Mutating a nanobody against a HigA antidote protein

The target was a bacterial HigA family addiction module antidote protein: MKKLKNVHPGEILKLDFMEPLNVSAYALAKAIHVDQTRIGQLIRGTRSVSADTALRLGKFFNVSAEFWLNIQNRFDLEEERLHKDEYDQIKPIVNT

The starting nanobody, numbered sequentially along its chain, was: DVQLVESGGGLVQPGGSLRLSCAASGRTFSLQQMGWFRQAPGKEREFIGAIYLDLGIPYYALSEKGRFTISRDNSKNTLYLQMNSLRPEDTAVYYCAAAETRLVLISAFVYWGQGTLVTVSS

Backbone model:
């Protein structure tokens, strides 16, 4: 069965924000006062969105910083669930 | 096509809470986002926030002060707006809207409900 694609926040940033608004990686980096390398890494999916980055992106795009962090959290959790066998070895201390 | 119907509006005292609902019907499988807007008397329509229906992740306008929460039900056909700590300034007609794209542009919202009035007054 084909596995559903896990969506990195950088893909959302590039495809749903930057491209529709005609904002280059260079322009975004200047506008939020970070190095262009950070933006490039976010877009390629090799850098996670930190709280600092989420606040900067939220300010520039006029959306809550929590949006970016929630996507990042979901991405991280789904990626880690691929290692299911490791976590299944842990026994809960309570059985609710 | 797609029809949106808001409900849950009414009169509420300052400091109170209200939960708005929006039922989507018709060709709902094409929808990617649903969101909430409001328009106070004499003012322009204001974006509150929206949710990516497939991800279940909401986003809000920065002007939102954290008193409002957007969610949707498991069927992805009903959108909610939980409004807490309501103030007289929140008095407005609240509109549900939907988009068939994931683009985060207000112009992407092309389906609109008729609106539901929320009045915050003592």
């Amino acid at each position: 069965m084909k596995k559903l694609k896990n969506v990195h926040p950088g893909e959302i940033l590039k495809l749903d924000f930057m491209e529709p608004l005609n904002v280059s990686a260079y322009a975004l980096a200047k506008a939020i006062h970070v190095d262009q390398t950070r933006i490039g890494q976010l877009i390629r999916g090799t850098r996670s969105v930190s709280a600092d980055t989420a606040l900067r992106l939220g300010k520039f795009f006029n959306v809550s910083a929590e949006f970016w962090l929630n996507i990042q959290n979901r991405f991280d959790l789904e990626e880690e669930r691929l290692h299911k066998d490791e976590y299944d070895q842990i026994k809960p201390i309570v059985n609710t | 096509d797609v029809q949106l119907v808001e409900s849950g509006g009414g009169l509420v005292q300052p400091g109170g809470s209200l939960r708005l609902s929006c039922a989507a019907s018709g060709r709902t499988f094409s929808l990617q986002q649903m969101g909430w807007f409001r328009q106070a008397p004499g003012k322009e329509r204001e974006f509150i926030g929206a949710i990516y229906l497939d991800l279940g992740i909401p986003y809000y306008a920065l002007s939102e002060k954290g008193r409002f929460t957007i969610s949707r039900d498991n069927s992805k056909n009903t959108l909610y707006l939980q409004m807490n700590s309501l103030r007289p300034e929140d008095t407005a007609v609240y509109y549900c809207a939907a988009a068939e794209t994931r683009l985060v542009l207000i112009s992407a919202f092309v389906y609109w409900g008729q609106g539901t009035l929320v009045t915050v007054s003592s």

All structures and the effects of all mutations were computed predictions, not measurements.

With Tyr59Trp introduced into the binder's CDR2, predicted affinity fell. The tyrosine had rested against target Val63 and Phe67, whereas the mutant could not be placed on the target with confidence. The larger indole ring may have been too bulky for this hydrophobic patch. The starting design remained the current lead.

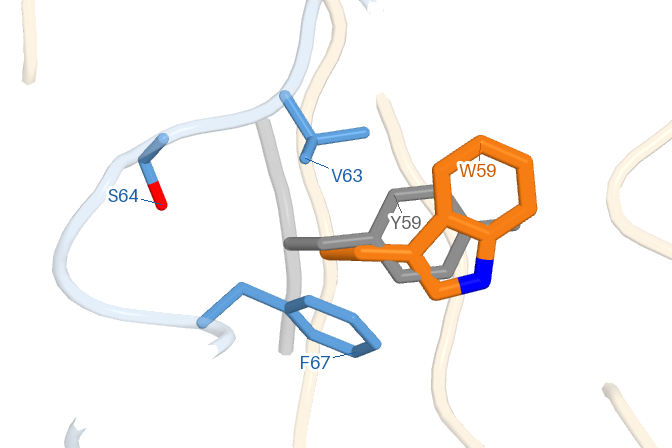
Tyr59Trp, with the old side chain in gray, the new one in orange and target Val63, Ser64 and Phe67 in blue. Each close-up shows one of several predicted models, with close polar atoms joined by dashes; the text counts only contacts that most of the models share.

The next mutant carried Tyr52Gln, also in CDR2, and was predicted to bind more loosely than the current lead. Tyr52 had lain against target Ile12 and Phe67 and hydrogen-bonded to Asp16. No reliable binding arrangement emerged for glutamine, which can form hydrogen bonds but probably offered too little nonpolar surface.

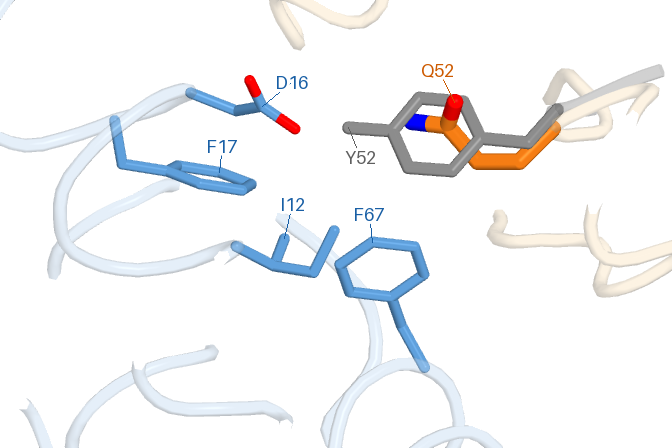
Tyr52Gln beside target Ile12, Asp16, Phe17 and Phe67.

The Ile106Glu mutant, altered in CDR3, was expected to bind about as well as the current lead. Neither side chain made lasting contact with the target, which may explain why a new charge was tolerated. The mutation was not kept.

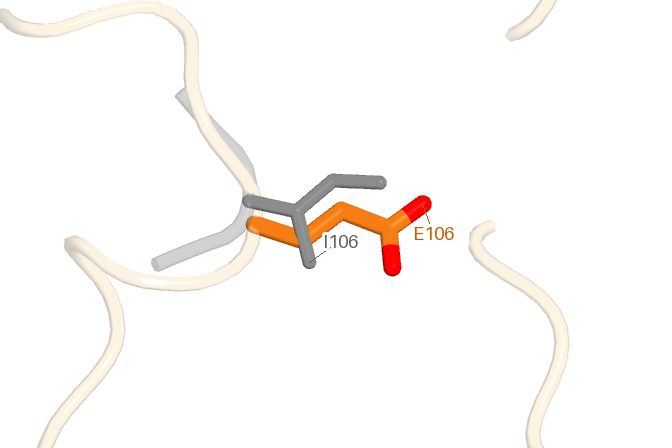
Ile106Glu, with no target residue near enough to draw.

With Tyr59Leu introduced, predicted affinity rose. Leucine met the same target residues as tyrosine, Val63 and Phe67, while binder Leu55 gained packing against target Val7 and Arg74. A smaller aliphatic side chain may have let CDR2 settle more comfortably. This mutant became the current lead.

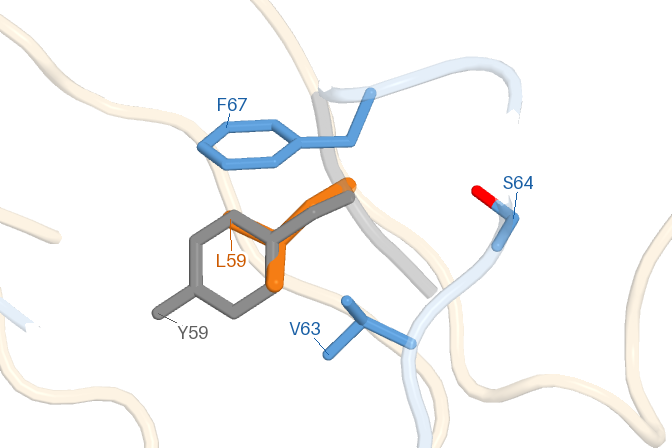
Tyr59Leu beside target Val63, Ser64 and Phe67.

Leu59Val was evaluated next, and the resulting binder was modelled as about as tight as the current lead. Valine, one carbon smaller, still reached target Val63 and Phe67, suggesting that the patch accepted either branched aliphatic side chain. Leucine stayed.

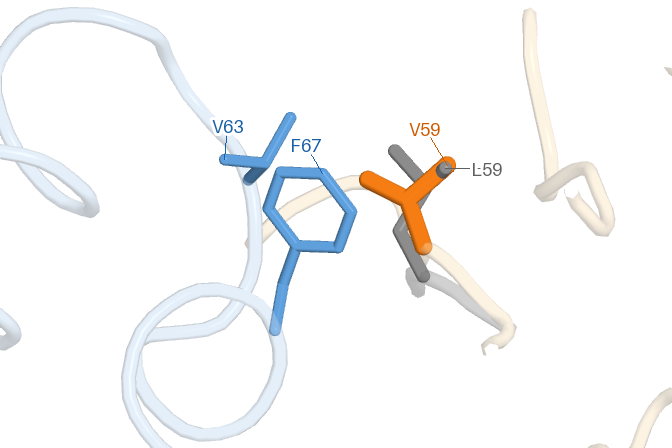
Leu59Val beside target Val63 and Phe67.

The Tyr52Met mutant was predicted to bind about equally well and was not adopted. In the current lead, Tyr52 touched target Ile12 and Phe67 but lacked its earlier hydrogen bond. Methionine kept only the Phe67 contact, while binder Leu55 picked up target Ile12 and lost its packing against Arg74. Set beside the glutamine result, this suggested that hydrophobic character mattered more here than the ring itself.

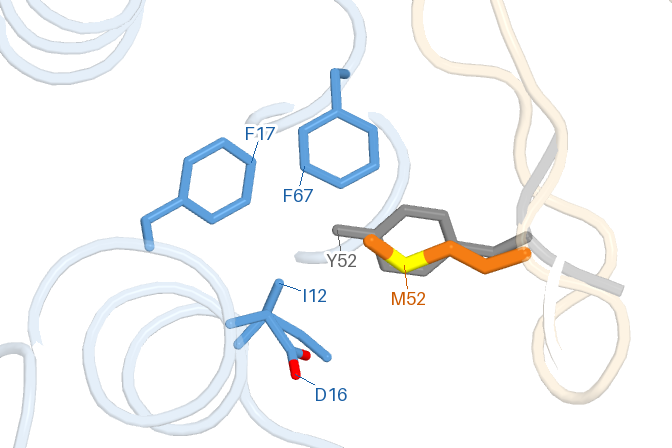
Tyr52Met beside target Ile12, Asp16, Phe17 and Phe67.

With Arg102His introduced into CDR3, computed affinity rose. Arginine had leaned on target Asp16 and formed a salt bridge with it, whereas histidine only grazed it. Binder Tyr52 regained its hydrogen bond to Asp16, binder Leu59 reached target Phe17, and binder Leu55 let go of target Val7. The gains may have outweighed the lost salt bridge, since ion pairs at a protein surface often contribute little. The mutation joined Tyr59Leu in the current lead.

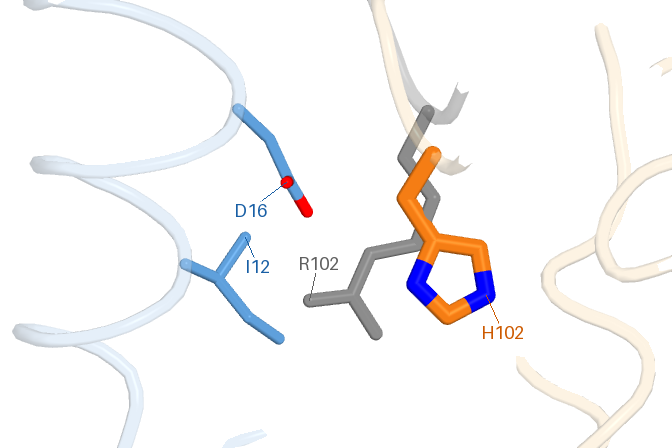
Arg102His beside target Ile12 and Asp16.

The reversion Leu59Tyr gave a binder predicted to be looser than the current lead. Leucine had contacted target Phe17, Val63 and Phe67, but tyrosine held only Phe67. A backbone hydrogen bond between binder Leu62 and target Asn62 also disappeared, consistent with the ring disturbing the nearby fit. Leucine was retained.

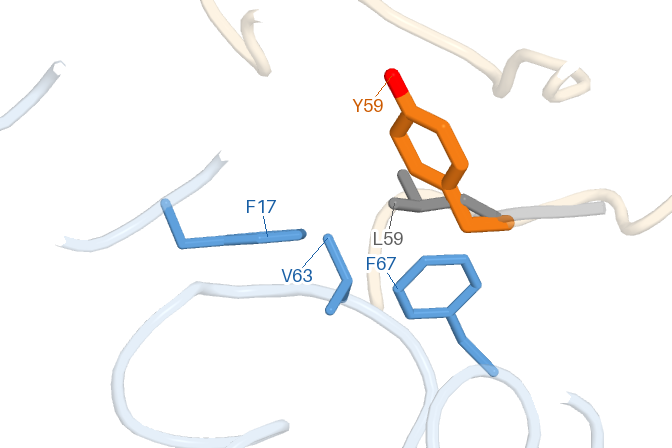
Leu59Tyr beside target Phe17, Val63 and Phe67.

The Leu105Ile mutant, changed in CDR3, was expected to bind much like the current lead. Leucine had sat against target Leu21, which its isomer only brushed. Binder Tyr52 gained packing against target Asp16, while binder Leu59 lost target Phe17. These small shifts may have balanced out, and Leu105 stayed.

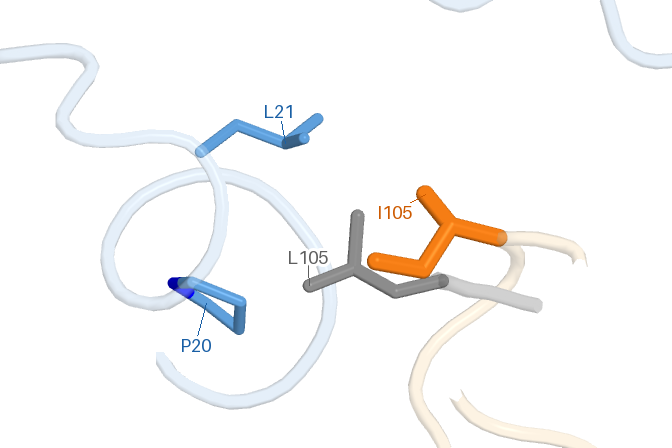
Leu105Ile beside target Pro20 and Leu21.

With Tyr52Glu introduced, predicted affinity fell sharply. Tyrosine had covered target Ile12 and Phe67 and hydrogen-bonded to Asp16, but the mutant yielded no trustworthy model of the complex. Glutamate would have brought a negative charge next to both nonpolar side chains and an aspartate, a plausible double penalty. The mutation was discarded.

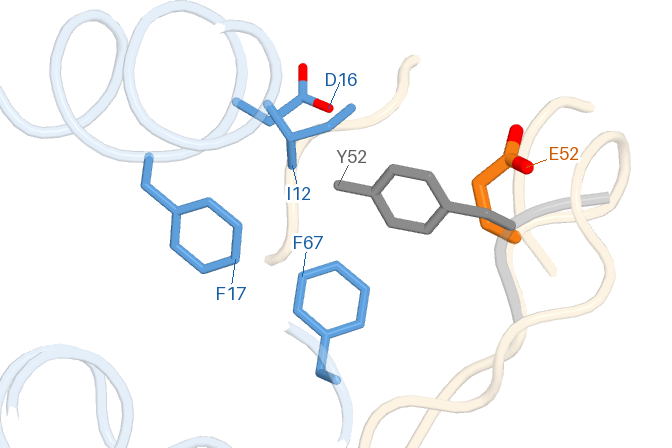
Tyr52Glu beside target Ile12, Asp16, Phe17 and Phe67.

The next mutation was Leu103Ser in CDR3, and the resulting binder was predicted to be tighter than the current lead. Leucine had rested on target Pro20, while serine made only glancing contact with Pro20 and Asp16, so the contacts did not explain the gain. Ser103 was carried forward with Leu59 and His102.

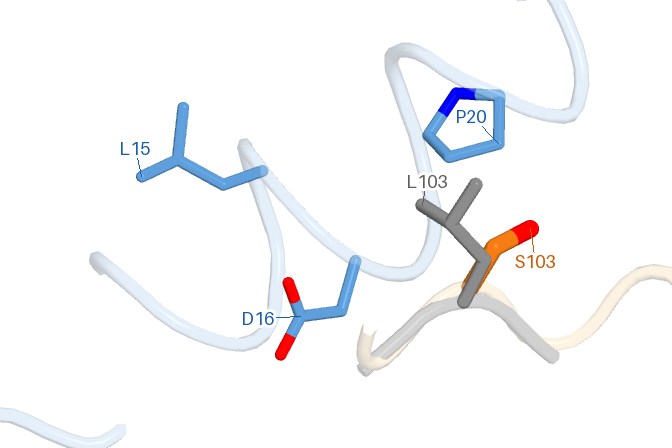
Leu103Ser beside target Leu15, Asp16 and Pro20.

The Leu59Tyr mutant, remade on this new background, was expected to bind less well. Tyrosine kept target Val63 and Phe67 this time but missed Phe17, and binder Val104 lost contact with target Leu21. Again an aromatic ring seemed a poorer fit than leucine, and the current lead stood.

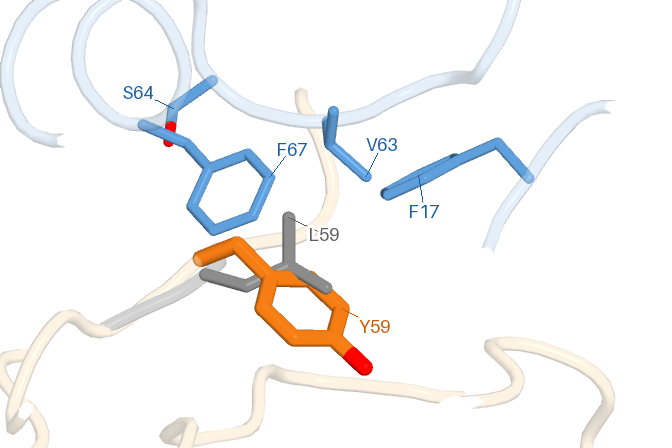
Leu59Tyr beside target Phe17, Val63, Ser64 and Phe67.

With the reversion His102Arg introduced, predicted affinity held steady. Histidine by now lay against target Asp16, and arginine kept that contact and restored the salt bridge. Binder Leu55 regained target Val7, but binder Tyr52 lost its hydrogen bond to Asp16, hinting that the two polar interactions competed in this background. Histidine stayed, although its earlier advantage apparently depended on the surrounding sequence.

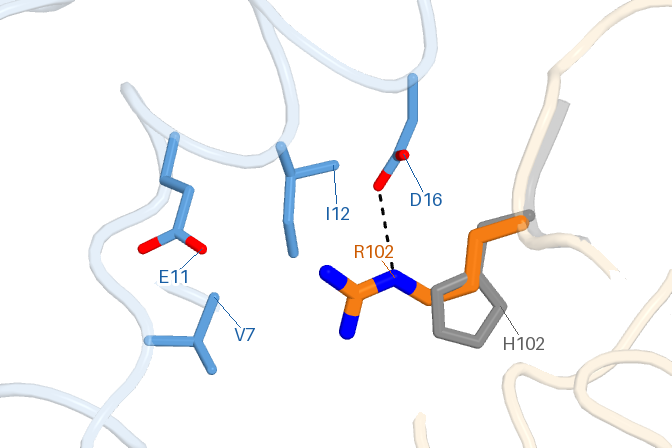
His102Arg beside target Val7, Glu11, Ile12 and Asp16.

Leu55Glu in CDR2 produced a binder modelled as far looser than the current lead, and it was dropped. Like leucine, glutamate lay against target Arg74, but no salt bridge appeared, and binder Ile57 lost contact with target Asn70. Partly shielding a charge from water without pairing it may have been costly, even with an opposite charge close by.

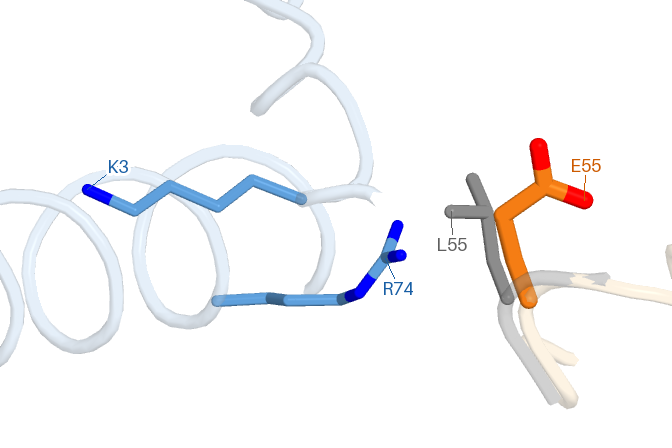
Leu55Glu beside target Lys3 and Arg74.

The Ser103Asn mutant was predicted to bind about equally well. Asparagine settled against target Pro20, which serine had only skimmed. Since leucine had also made that contact without any advantage, touching Pro20 from this position seemed to be worth little. Serine was kept.

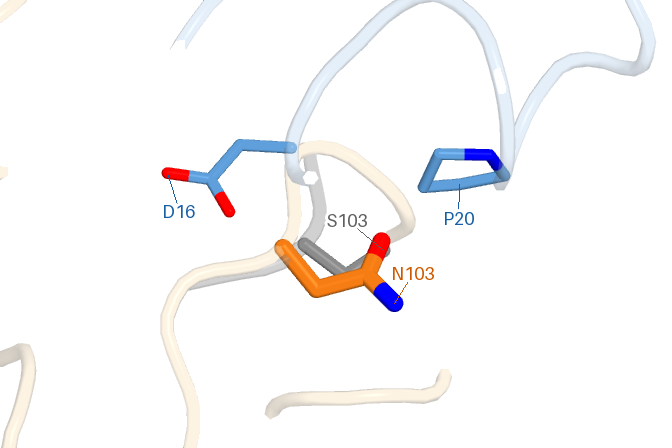
Ser103Asn beside target Asp16 and Pro20.

With Leu55Tyr introduced, computed affinity fell. Tyrosine preserved leucine's contact with target Arg74 and added Val7 and Ile12, so the contacts alone did not account for the decline. The rigid ring may have fitted less comfortably despite touching more of the target. Leu55 remained.

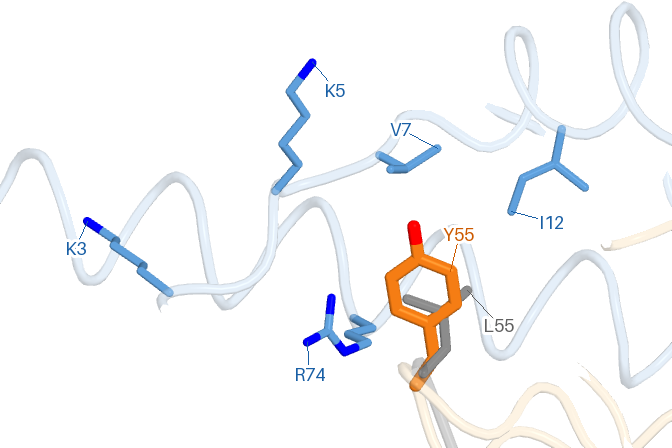
Leu55Tyr beside target Lys3, Lys5, Val7, Ile12 and Arg74.

Phe109Tyr in CDR3 was then evaluated, and the resulting binder was predicted to be tighter than the current lead. Neither residue touched the target consistently, leaving the gain unexplained by contacts. The added hydroxyl might have acted indirectly through the shape of the loop. The mutation was kept.

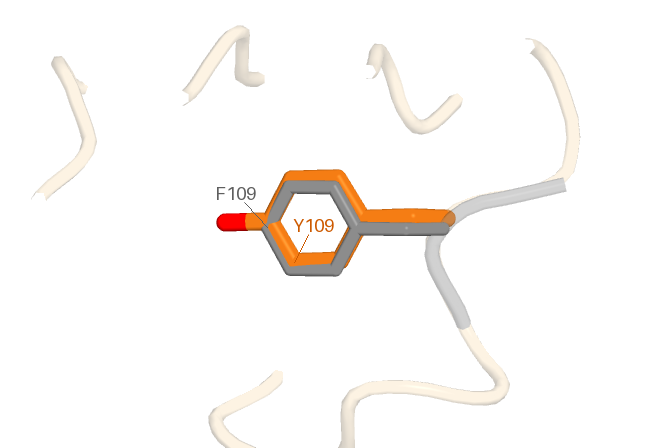
Phe109Tyr, with no target residue near enough to draw.

The best design combined Tyr59Leu, Arg102His, Leu103Ser and Phe109Tyr. Its interface was modelled with confidence, and it was predicted to bind far better than the starting nanobody.

Its sequence was: DVQLVESGGGLVQPGGSLRLSCAASGRTFSLQQMGWFRQAPGKEREFIGAIYLDLGIPLYALSEKGRFTISRDNSKNTLYLQMNSLRPEDTAVYYCAAAETHSVLISAYVYWGQGTLVTVSS

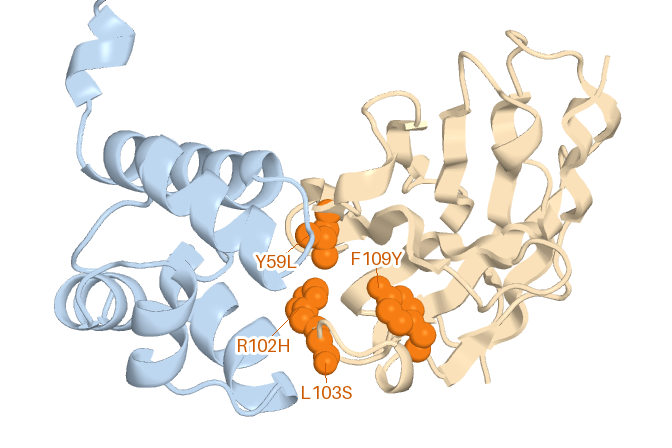
The final complex, with the target in pale blue, the binder in pale orange and the side chains that differ from the start as orange spheres.

Overall, the predictions favored a hydrophobic CDR2 face gathered around target Phe67. Binder position 59 did best with a compact aliphatic residue, leucine or valine, against target Val63 and Phe67. Position 52 called for nonpolar bulk, from tyrosine or methionine, and position 55 preferred leucine against target Arg74.

Several binder residues that were never mutated also carried the modelled interface, so their preferences remained untested. Ile57 contacted target Phe67, Asn70, Ile71 and Arg74. Framework Tyr60 and Leu62 formed backbone hydrogen bonds with target Ser64 and Asn62, respectively. In CDR3, Val104 bonded to the backbone of target Asp16 and lay against Phe17 and Leu21.

The other CDR3 positions tried were more permissive. The predictions favored a small polar residue over leucine at 103 and tyrosine over phenylalanine at 109, accepted leucine or isoleucine at 105, and did not require a salt bridge from 102. They argued against glutamine at 52, against the aromatic rings tried at 55 and 59, and most strongly against glutamate at 52 or 55.